# Contacts between a small designed protein and 4a-hydroxytetrahydrobiopterin dehydratase

The target is 4a-hydroxytetrahydrobiopterin dehydratase from Methanomicrobiales.

Target sequence: MFPGSRGGTGAEKNLFYPPRERDQAMDLSSEPISPDVADTAPLTRREIADLLPEIPGWSLEDGRLVAQFACKEFCDAVAFFQEIARFSARESHHPDISIHKGRIVDVAWYTYAIGGLSRNDFIMAARLSEWLRCRQGGAL

Starting binder: GSSLKAKATLRIRKTDDGYELTAINAGELIRAVVDRFAENPEPFDGFPIVYTPEEFAEAAEEAEAAQ

Co-folded model of the target and the binder:
Amino acid sequence: MFPGSRGGTGAEKNLFYPPRERDQAMDLSSEPISPDVADTAPLTRREIADLLPEIPGWSLEDGRLVAQFACKEFCDAVAFFQEIARFSARESHHPDISIHKGRIVDVAWYTYAIGGLSRNDFIMAARLSEWLRCRQGGAL
Amino acid sequence: GSSLKAKATLRIRKTDDGYELTAINAGELIRAVVDRFAENPEPFDGFPIVYTPEEFAEAAEEAEAAQ
Repeated sequence: MFPGSRGGTGAEKNLFYPPRERDQAMDLSSEPISPDVADTAPLTRREIADLLPEIPGWSLEDGRLVAQFACKEFCDAVAFFQEIARFSARESHHPDISIHKGRIVDVAWYTYAIGGLSRNDFIMAARLSEWLRCRQGGAL
Repeated sequence: GSSLKAKATLRIRKTDDGYELTAINAGELIRAVVDRFAENPEPFDGFPIVYTPEEFAEAAEEAEAAQ
């Protein structure tokens, strides 16, 4: 089983700690969105604590999974916002988003149907992070 | 209380640093708003736009021409 998902999926090219027993679920960004989240309980504190290290750059604020991104200028923030909107529409799971100070984009994942965080929130956060990493931050 | 998490907020407001845009629980309207913004390079004239759920419904109907 391979922990990395960049170029070297089989070998340890970068130091990447597997989060679990090298199971299929170790790569959140590749995990499919669950369509029946309304039937689940919100993630427990322990489940959240286990998931946060898999998505560095994201944190908990007021029960939401949040990250802040600084773009070069306003048009870059708008373009980033557009990408997030398109990305979210494919999975029908939308974050709360704001642009402020002309170029700062705040993204917050939350599952309103259950009044808390779901695994889907973490999957979407991981996918956004992976998308940005593949872009090397050039557009931001 | 309400049994729905239903408050959706879209806000666009011109500031000294550019614009503030906020989309809370806005679902599909997020894309329509930001795409319109990106297509029109002219800045808003400093009009803050604040949407309540009722204003969302009204604005969507006006924009869609009842489609």

The structures and effects below are all computed, each effect resting on how a structure prediction model scores the interface; none has been measured.

## Strand 2 and the near end of helix 1

The replacement Y19Q, in the binder's second strand, is predicted to impair binding. In the starting design, Tyr19 lies against Phe74 in a target helix. With glutamine there, the model no longer places the variant reliably, so no new contacts can be read. A likely reason is the loss of an aromatic ring next to another aromatic ring, since glutamine is polar and offers no ring. Tyr19 stays.

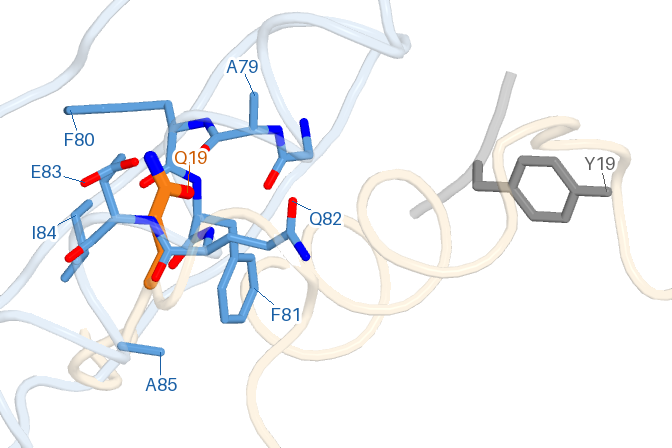
Y19Q laid onto the earlier design's pose, with the old side chain gray, the new one orange and target residues from Val78 to Ala85 in blue. Each close-up shows one of several predicted models, with close polar atoms joined by dashes; the text follows the consensus of the predictions, so the two can differ.

For I30V, on the binder's first helix, the expected effect is neutral for binding. Ile30 rests on the target's Ala85 and His94. The shorter Val30 touches Phe81 instead, while the backbone of the binder's Gly27 gains a hydrogen bond to His94. Both side chains are greasy and of similar size, which may be why the exchange costs and gains so little. The working design keeps isoleucine.

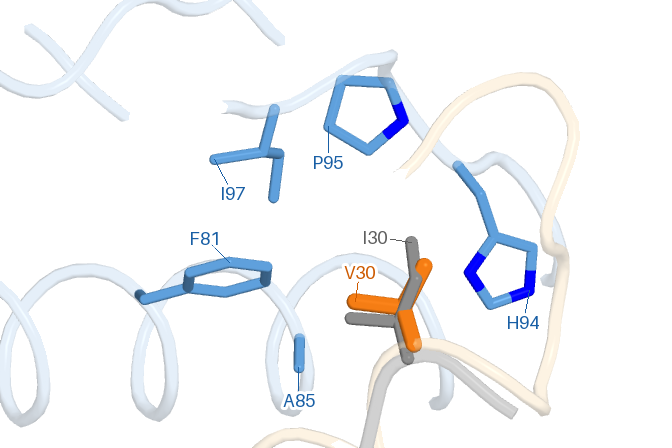
I30V beside the target's Phe81, Ala85, His94, Pro95 and Ile97.

The next step looks at A23G, in strand 2, and the predicted call is that it reduces binding. Ala23 pairs backbone to backbone with Ile97, in a target strand. Glycine has a backbone that could in principle do the same, yet the model gives the variant no dependable placement. The contacts therefore do not explain the loss, and alanine is retained.

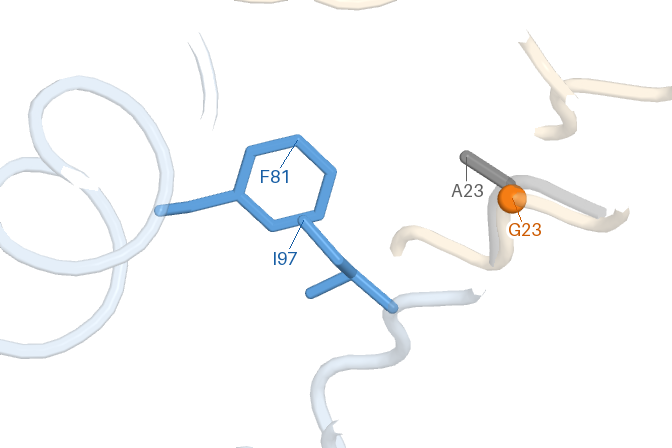
A23G near the target's Phe81 and Ile97.

A23N, at the same position, is also predicted to impair binding when set against the unchanged working design. The residue replaced is again the alanine whose backbone pairs with Ile97, and again the model settles on no clear pose. Asparagine is larger and polar, and a polar group may be poorly suited to a site with greasy Phe81 and Ile97 nearby. The replacement is dropped.

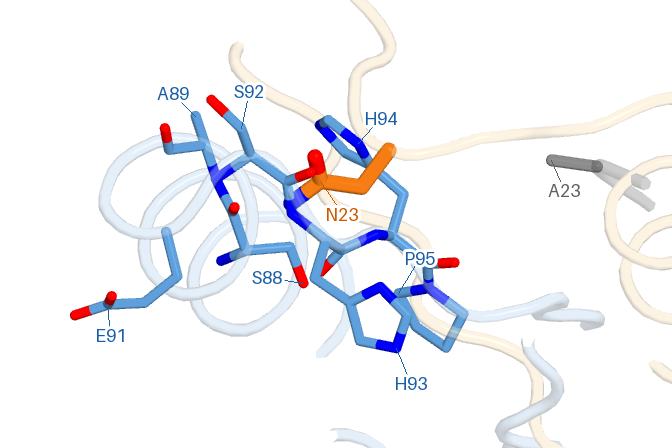
A23N laid onto the earlier design's pose, with the target's Ser88, Ala89, Glu91, Ser92, His93, His94 and Pro95.

For D17W + Y19M + L21F, the effect is predicted to be unfavorable for binding. Asp17, in the loop before strand 2, has only marginal contact with the target's Lys101 and Gly102. Tyr19 covers Phe74. Leu21 reaches Phe74, Phe81 and Ile99, and its backbone pairs with that of Ile99. None of the three new side chains is positioned with confidence. Since they arrive together, the loss cannot be assigned to any one of them, and all three are set aside.

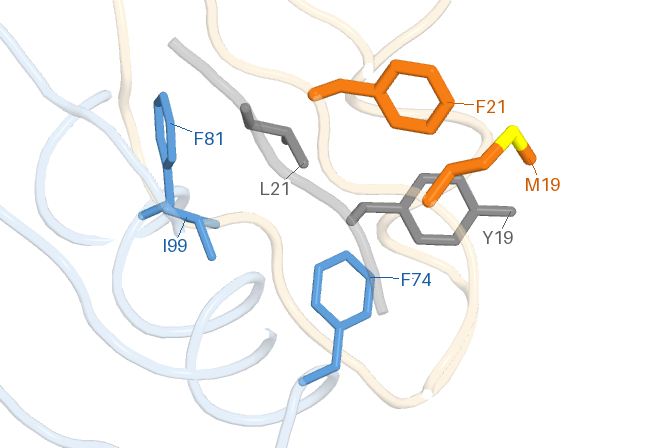
L21F and Y19M laid onto the earlier design's pose, with the target's Phe74, Phe81 and Ile99.

G27A is examined at the start of helix 1, and the predicted call is that it reduces binding. Gly27 makes only slight contact with the target's His94, in a loop. The alanine variant is not placed convincingly. One possible reason is size: even a single added methyl group may crowd a spot this close to the histidine. The working design keeps glycine.

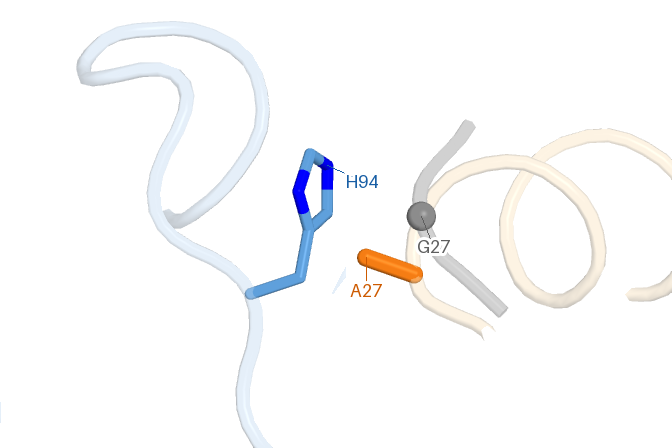
G27A laid onto the earlier design's pose, beside the target's His94.

## The strand core and the face of helix 1

K5Y + A23L + A38L is predicted to impair binding. Lys5, in the binder's N-terminal loop, has no lasting contact with the target, and Ala38, on helix 1, only grazes Val78 and Gln82. Ala23 supplies the backbone pairing with Ile97. All three replacements are bulky, and the model finds no trustworthy position for any of them. Added bulk may be part of the problem, but which residue is responsible remains unknown. None is carried forward.

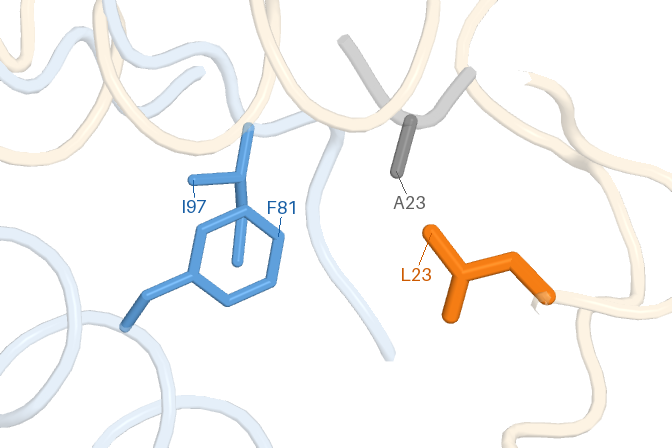
A23L laid onto the earlier design's pose, near the target's Phe81 and Ile97.

For F37N, further along helix 1, the effect is expected to be unfavorable for binding. Phe37 sits against Phe74 and Val78, both on a target helix. Asparagine brings no clear pose in its place. The probable reason is polarity: a large aromatic side chain suits these greasy neighbors, and a small polar amide does not. Phe37 remains.

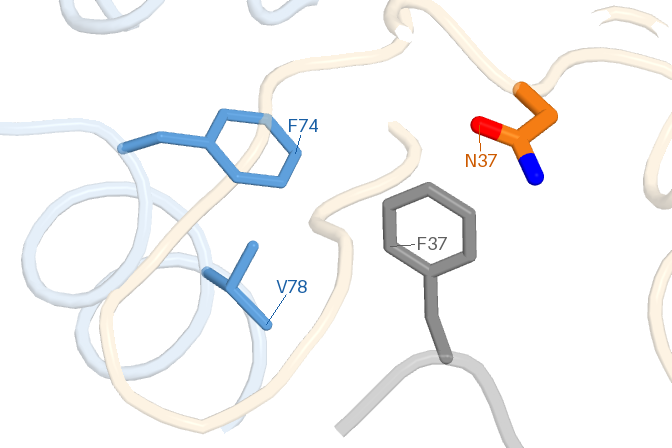
F37N laid onto the earlier design's pose, with the target's Phe74 and Val78.

Back in strand 2 the replacement is L21A, and the predicted call is that it reduces binding. Leu21 touches Phe74, Phe81 and Ile99, and its backbone also pairs with Ile99. The model is unsure where the alanine variant sits. Alanine is still nonpolar, so the likely loss is one of size: it is too short to cover the same greasy surface. Leucine is kept.

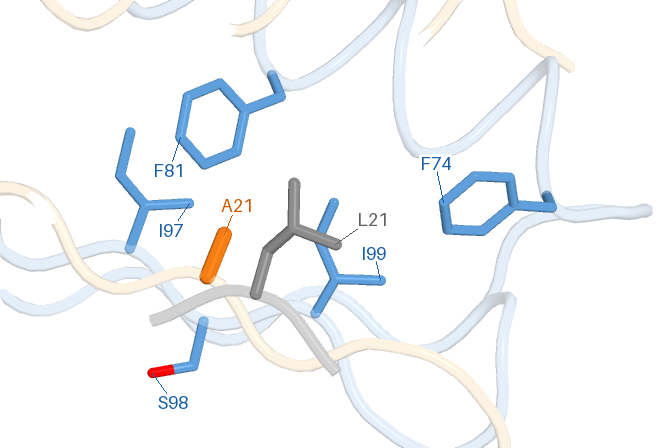
L21A among the target's Phe74, Phe81, Ile97, Ser98 and Ile99.

R31M, on helix 1, is predicted to improve binding. Arg31 lies along Ala85 and Arg86 of a target helix. Met31 keeps the contact with Ala85 and gives up the one with Arg86. This plausibly helps because two positive charges no longer sit side by side, while methionine still offers a long, greasy side chain to the alanine. Met31 is carried forward into the working design.

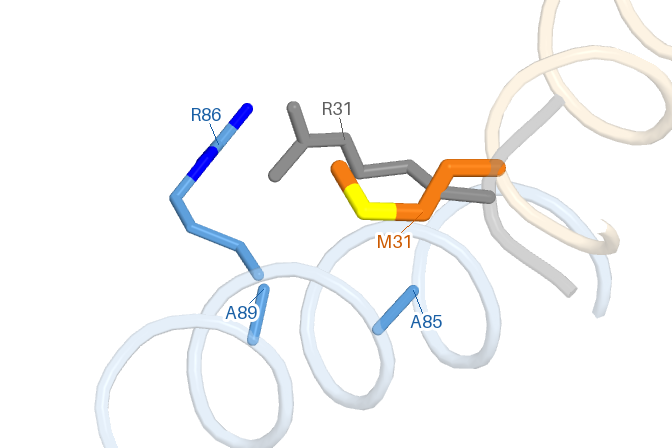
R31M beside the target's Ala85, Arg86 and Ala89.

For E20R + L21T + A23L, all in strand 2, the predicted effect is strongly unfavorable for binding. In the working design, Glu20 touches His100, Leu21 covers Phe81 and Ile99 and pairs with the backbone of Ile99, and Ala23 pairs with the backbone of Ile97. None of the new residues has a reliable position. The step disturbs three neighboring residues at once, so the size of the loss is unsurprising, but it cannot be divided among them. The strand reverts to Glu20, Leu21 and Ala23.

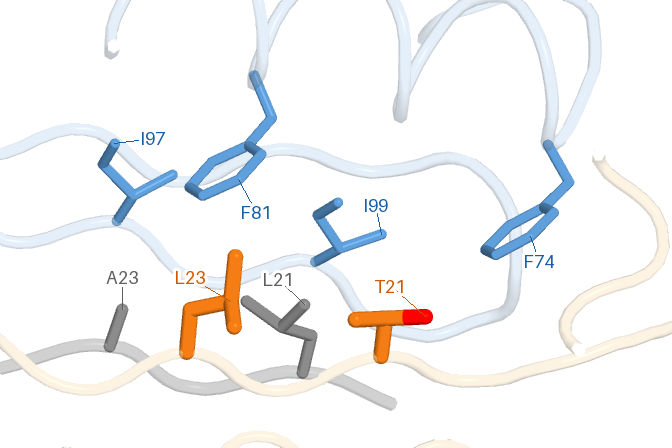
L21T and A23L with the target's Phe74, Phe81, Ile97 and Ile99.

## Strand 2, its following loop and the middle of helix 1

The step Y19W + N25G + M31R is considered as a set, and the predicted call is that it reduces binding. Trp19 stays against Phe74 and adds a backbone pairing with Gly102. Gly25, in the loop after strand 2, keeps the backbone hydrogen bond to Asp96 but loses Asn25's contact with Tyr112. Arg31 again lies next to Arg86. Elsewhere, Ala23 and Ala26 gain contacts, while Leu21 leaves Phe81, Val34 leaves Gln82 and Phe37 leaves Val78. With gains and losses mixed, no single replacement can be blamed. The working design retains Tyr19, Asn25 and Met31.

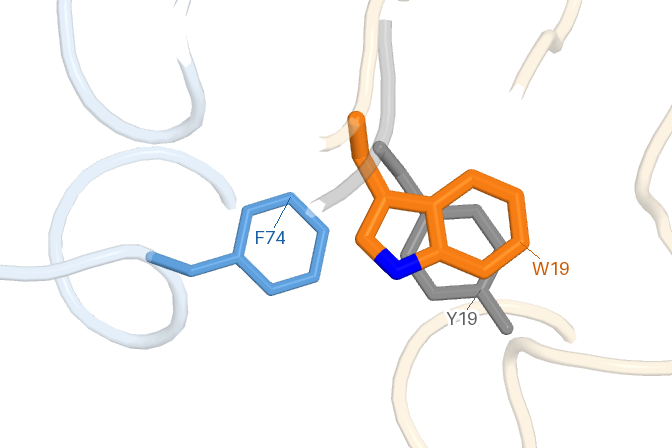
Y19W against the target's Phe74.

E20Y, tried alone, is predicted to impair binding. Glu20 and Tyr20 both rest on His100, in a target strand, so the contacts themselves hardly differ. What changes is charge: tyrosine lacks the negative group that may favor a histidine neighbor. Glu20 is kept.

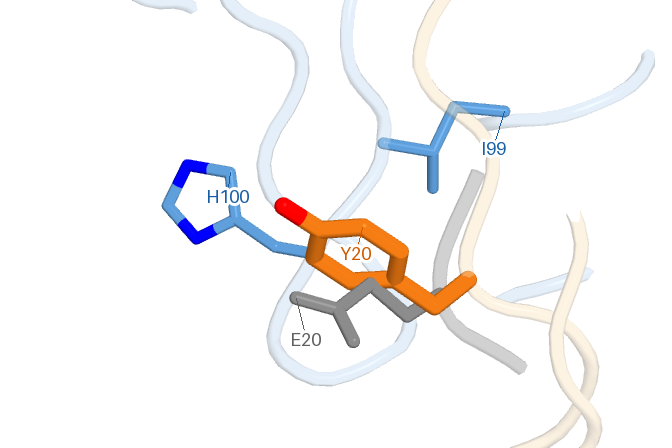
E20Y beside the target's Ile99 and His100.

For V34N, on helix 1, the effect is predicted to be very unfavorable for binding. Val34 packs against Phe81 and Gln82 on the facing target helix. The asparagine variant has no dependable pose. A polar side chain is probably a poor match for Phe81, where valine offers a greasy surface. Val34 stays in place.

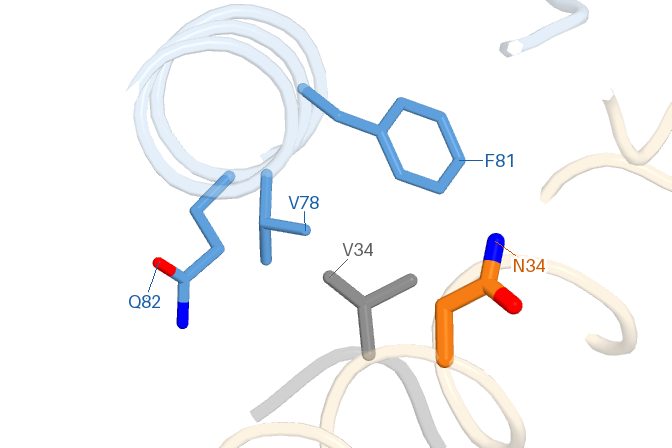
V34N laid onto the earlier design's pose, with the target's Val78, Phe81 and Gln82.

Strand 2 next takes Y19W + E20Y + A23M, and the predicted call is that the set enhances binding. Trp19 remains on Phe74, and its backbone now pairs with Lys101 and Gly102. Tyr20 touches Lys101 as well as His100. Met23 keeps the backbone pairing with Ile97 and reaches Phe81, while Ile30 gains contact with His94. Larger side chains cover more of the target, which may account for the gain, though the step does not show which of them matters. All three enter the working design.

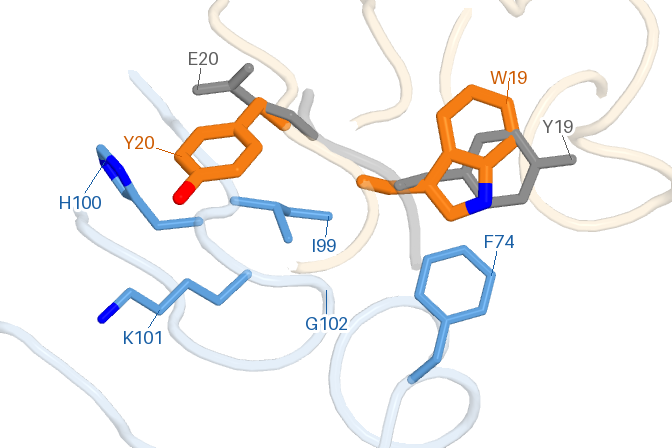
Y19W and E20Y with the target's Phe74, Ile99, His100, Lys101 and Gly102.

## The N-terminal loop and the His100 corner

A6P, in the binder's N-terminal loop, is predicted to improve binding. Ala6 has no settled contact with the target, whereas Pro6 rests on Tyr112, in a target loop. Proline's larger nonpolar surface plausibly suits the aromatic ring better than alanine's single methyl group. Pro6 joins the working design.

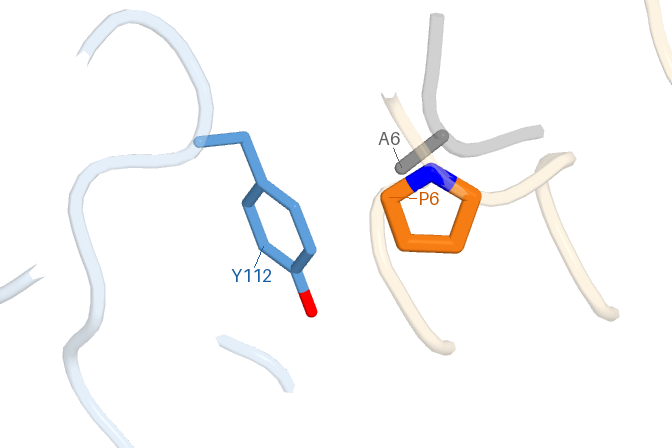
A6P beside the target's Tyr112.

For D17E + D35N, the effect is expected to be unfavorable for binding. Glu17 makes fuller contact with Lys101 than Asp17 does, a sensible match of opposite charges. On helix 1, however, Asn35 loses the slight contact that Asp35 has with Gln82, and Met31 no longer touches Ala89. These losses may outweigh the gain, but the two replacements are not tested apart. Both aspartates are kept.

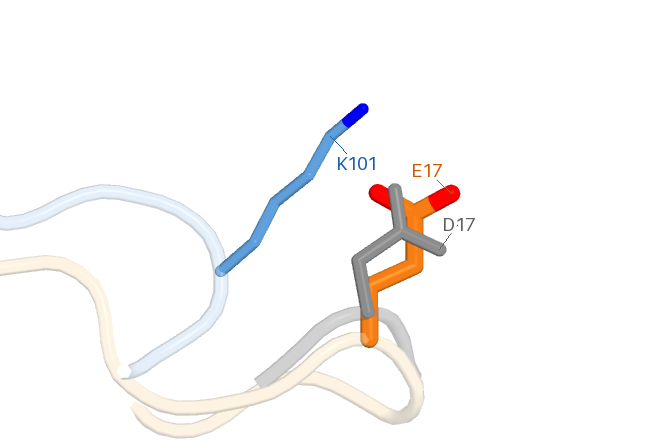
D17E beside the target's Lys101.

Y20E + M23A returns to two residues of the starting strand, and the predicted call is that the pair enhances binding. Glu20 contacts His100 and hydrogen-bonds to it, and its side chain also hydrogen-bonds to the backbone of Lys101. Ala23 gives up Met23's contact with Phe81 but retains the backbone pairing with Ile97. Contact with His94 passes from Ile30 to Met31. The new polar bonds are a plausible source of the gain, although this step alone does not separate the two replacements. Both are carried forward.

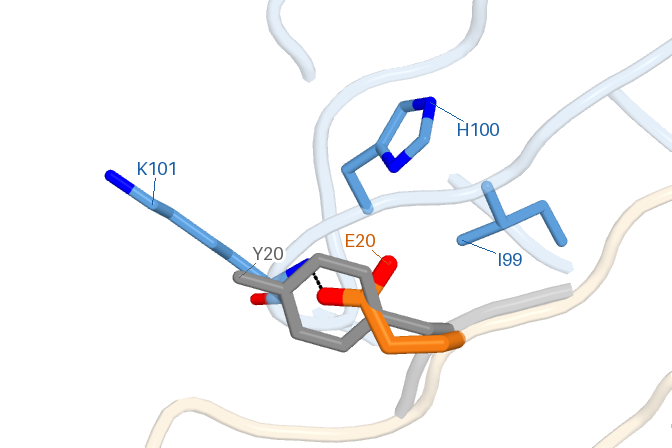
Y20E with the target's Ile99, His100 and Lys101.

E20L is predicted to impair binding severely. Leu20 still rests on His100, but both of Glu20's side-chain hydrogen bonds, to His100 and to the backbone of Lys101, are gone. Asp17 gains contact with Lys101, while Met31 loses His94 and Phe37 loses Phe81. Leucine can fill space but has neither charge nor polar groups, which probably explains much of the loss. Glu20 is kept.

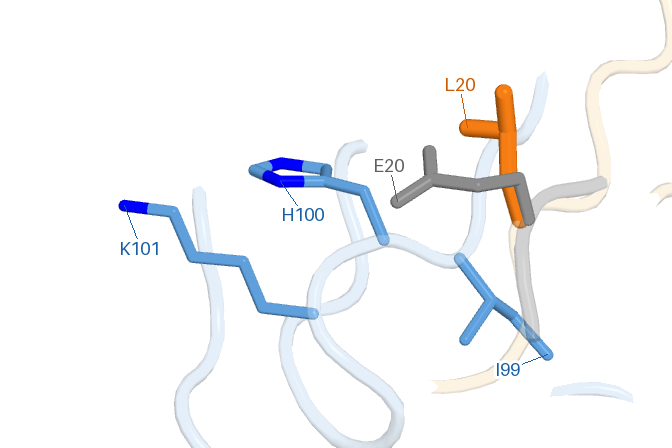
E20L with the target's Ile99, His100 and Lys101.

The best design overall is therefore the one reached with Y20E + M23A. It differs from the starting binder only by A6P, Y19W and R31M, and it is predicted to be far better.

Final binder: GSSLKPKATLRIRKTDDGWELTAINAGELIMAVVDRFAENPEPFDGFPIVYTPEEFAEAAEEAEAAQ

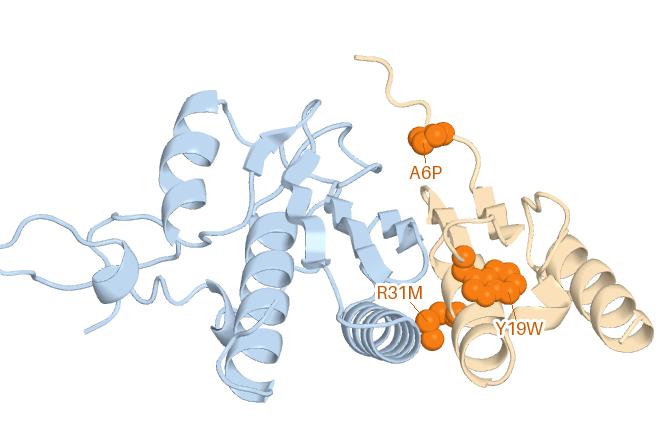
The whole final complex, with the target pale blue, the binder pale orange, and the side chains that differ from the start shown as orange spheres.

## What this target wants from a binder

The predictions favor a greasy center with a polar edge. Across from the target's Phe74, Phe81 and Ile99, the binder does best with Leu21, Val34 and Phe37. Shortening Leu21 to alanine, or placing asparagine at 34 or 37, is predicted to be harmful. Position 19 favors an aromatic residue over Phe74. Glutamine is predicted to be worse there, and tryptophan is part of the best design, although it was never tested alone.

Position 20 wants glutamate, whose side chain can bond to His100 and to the backbone of Lys101. Tyrosine alone and leucine are both predicted to be worse, leucine by a wide margin. Tyrosine came through only as part of a favorable set, and a later step that restored glutamate, together with alanine at 23, did better still.

At position 23 the backbone pairing with Ile97 appears to matter, and a small alanine serves well. Glycine and asparagine are each predicted to be worse. Methionine appears in one favorable set, so size alone is not a firm rule.

On helix 1, position 31 favors a long, uncharged, greasy side chain such as methionine over an arginine beside the target's Arg86. Position 30 accepts isoleucine or valine about equally, and position 27 favors glycine over alanine. In the N-terminal loop, proline at position 6 gives Tyr112 a nonpolar partner. Asp17 and Asp35 are best left alone for now, since they were changed only in combination with other residues.

The main things to avoid, as the predictions have it, are polar side chains facing the phenylalanines, a positive charge beside Arg86, and the loss of glutamate's negative charge near His100.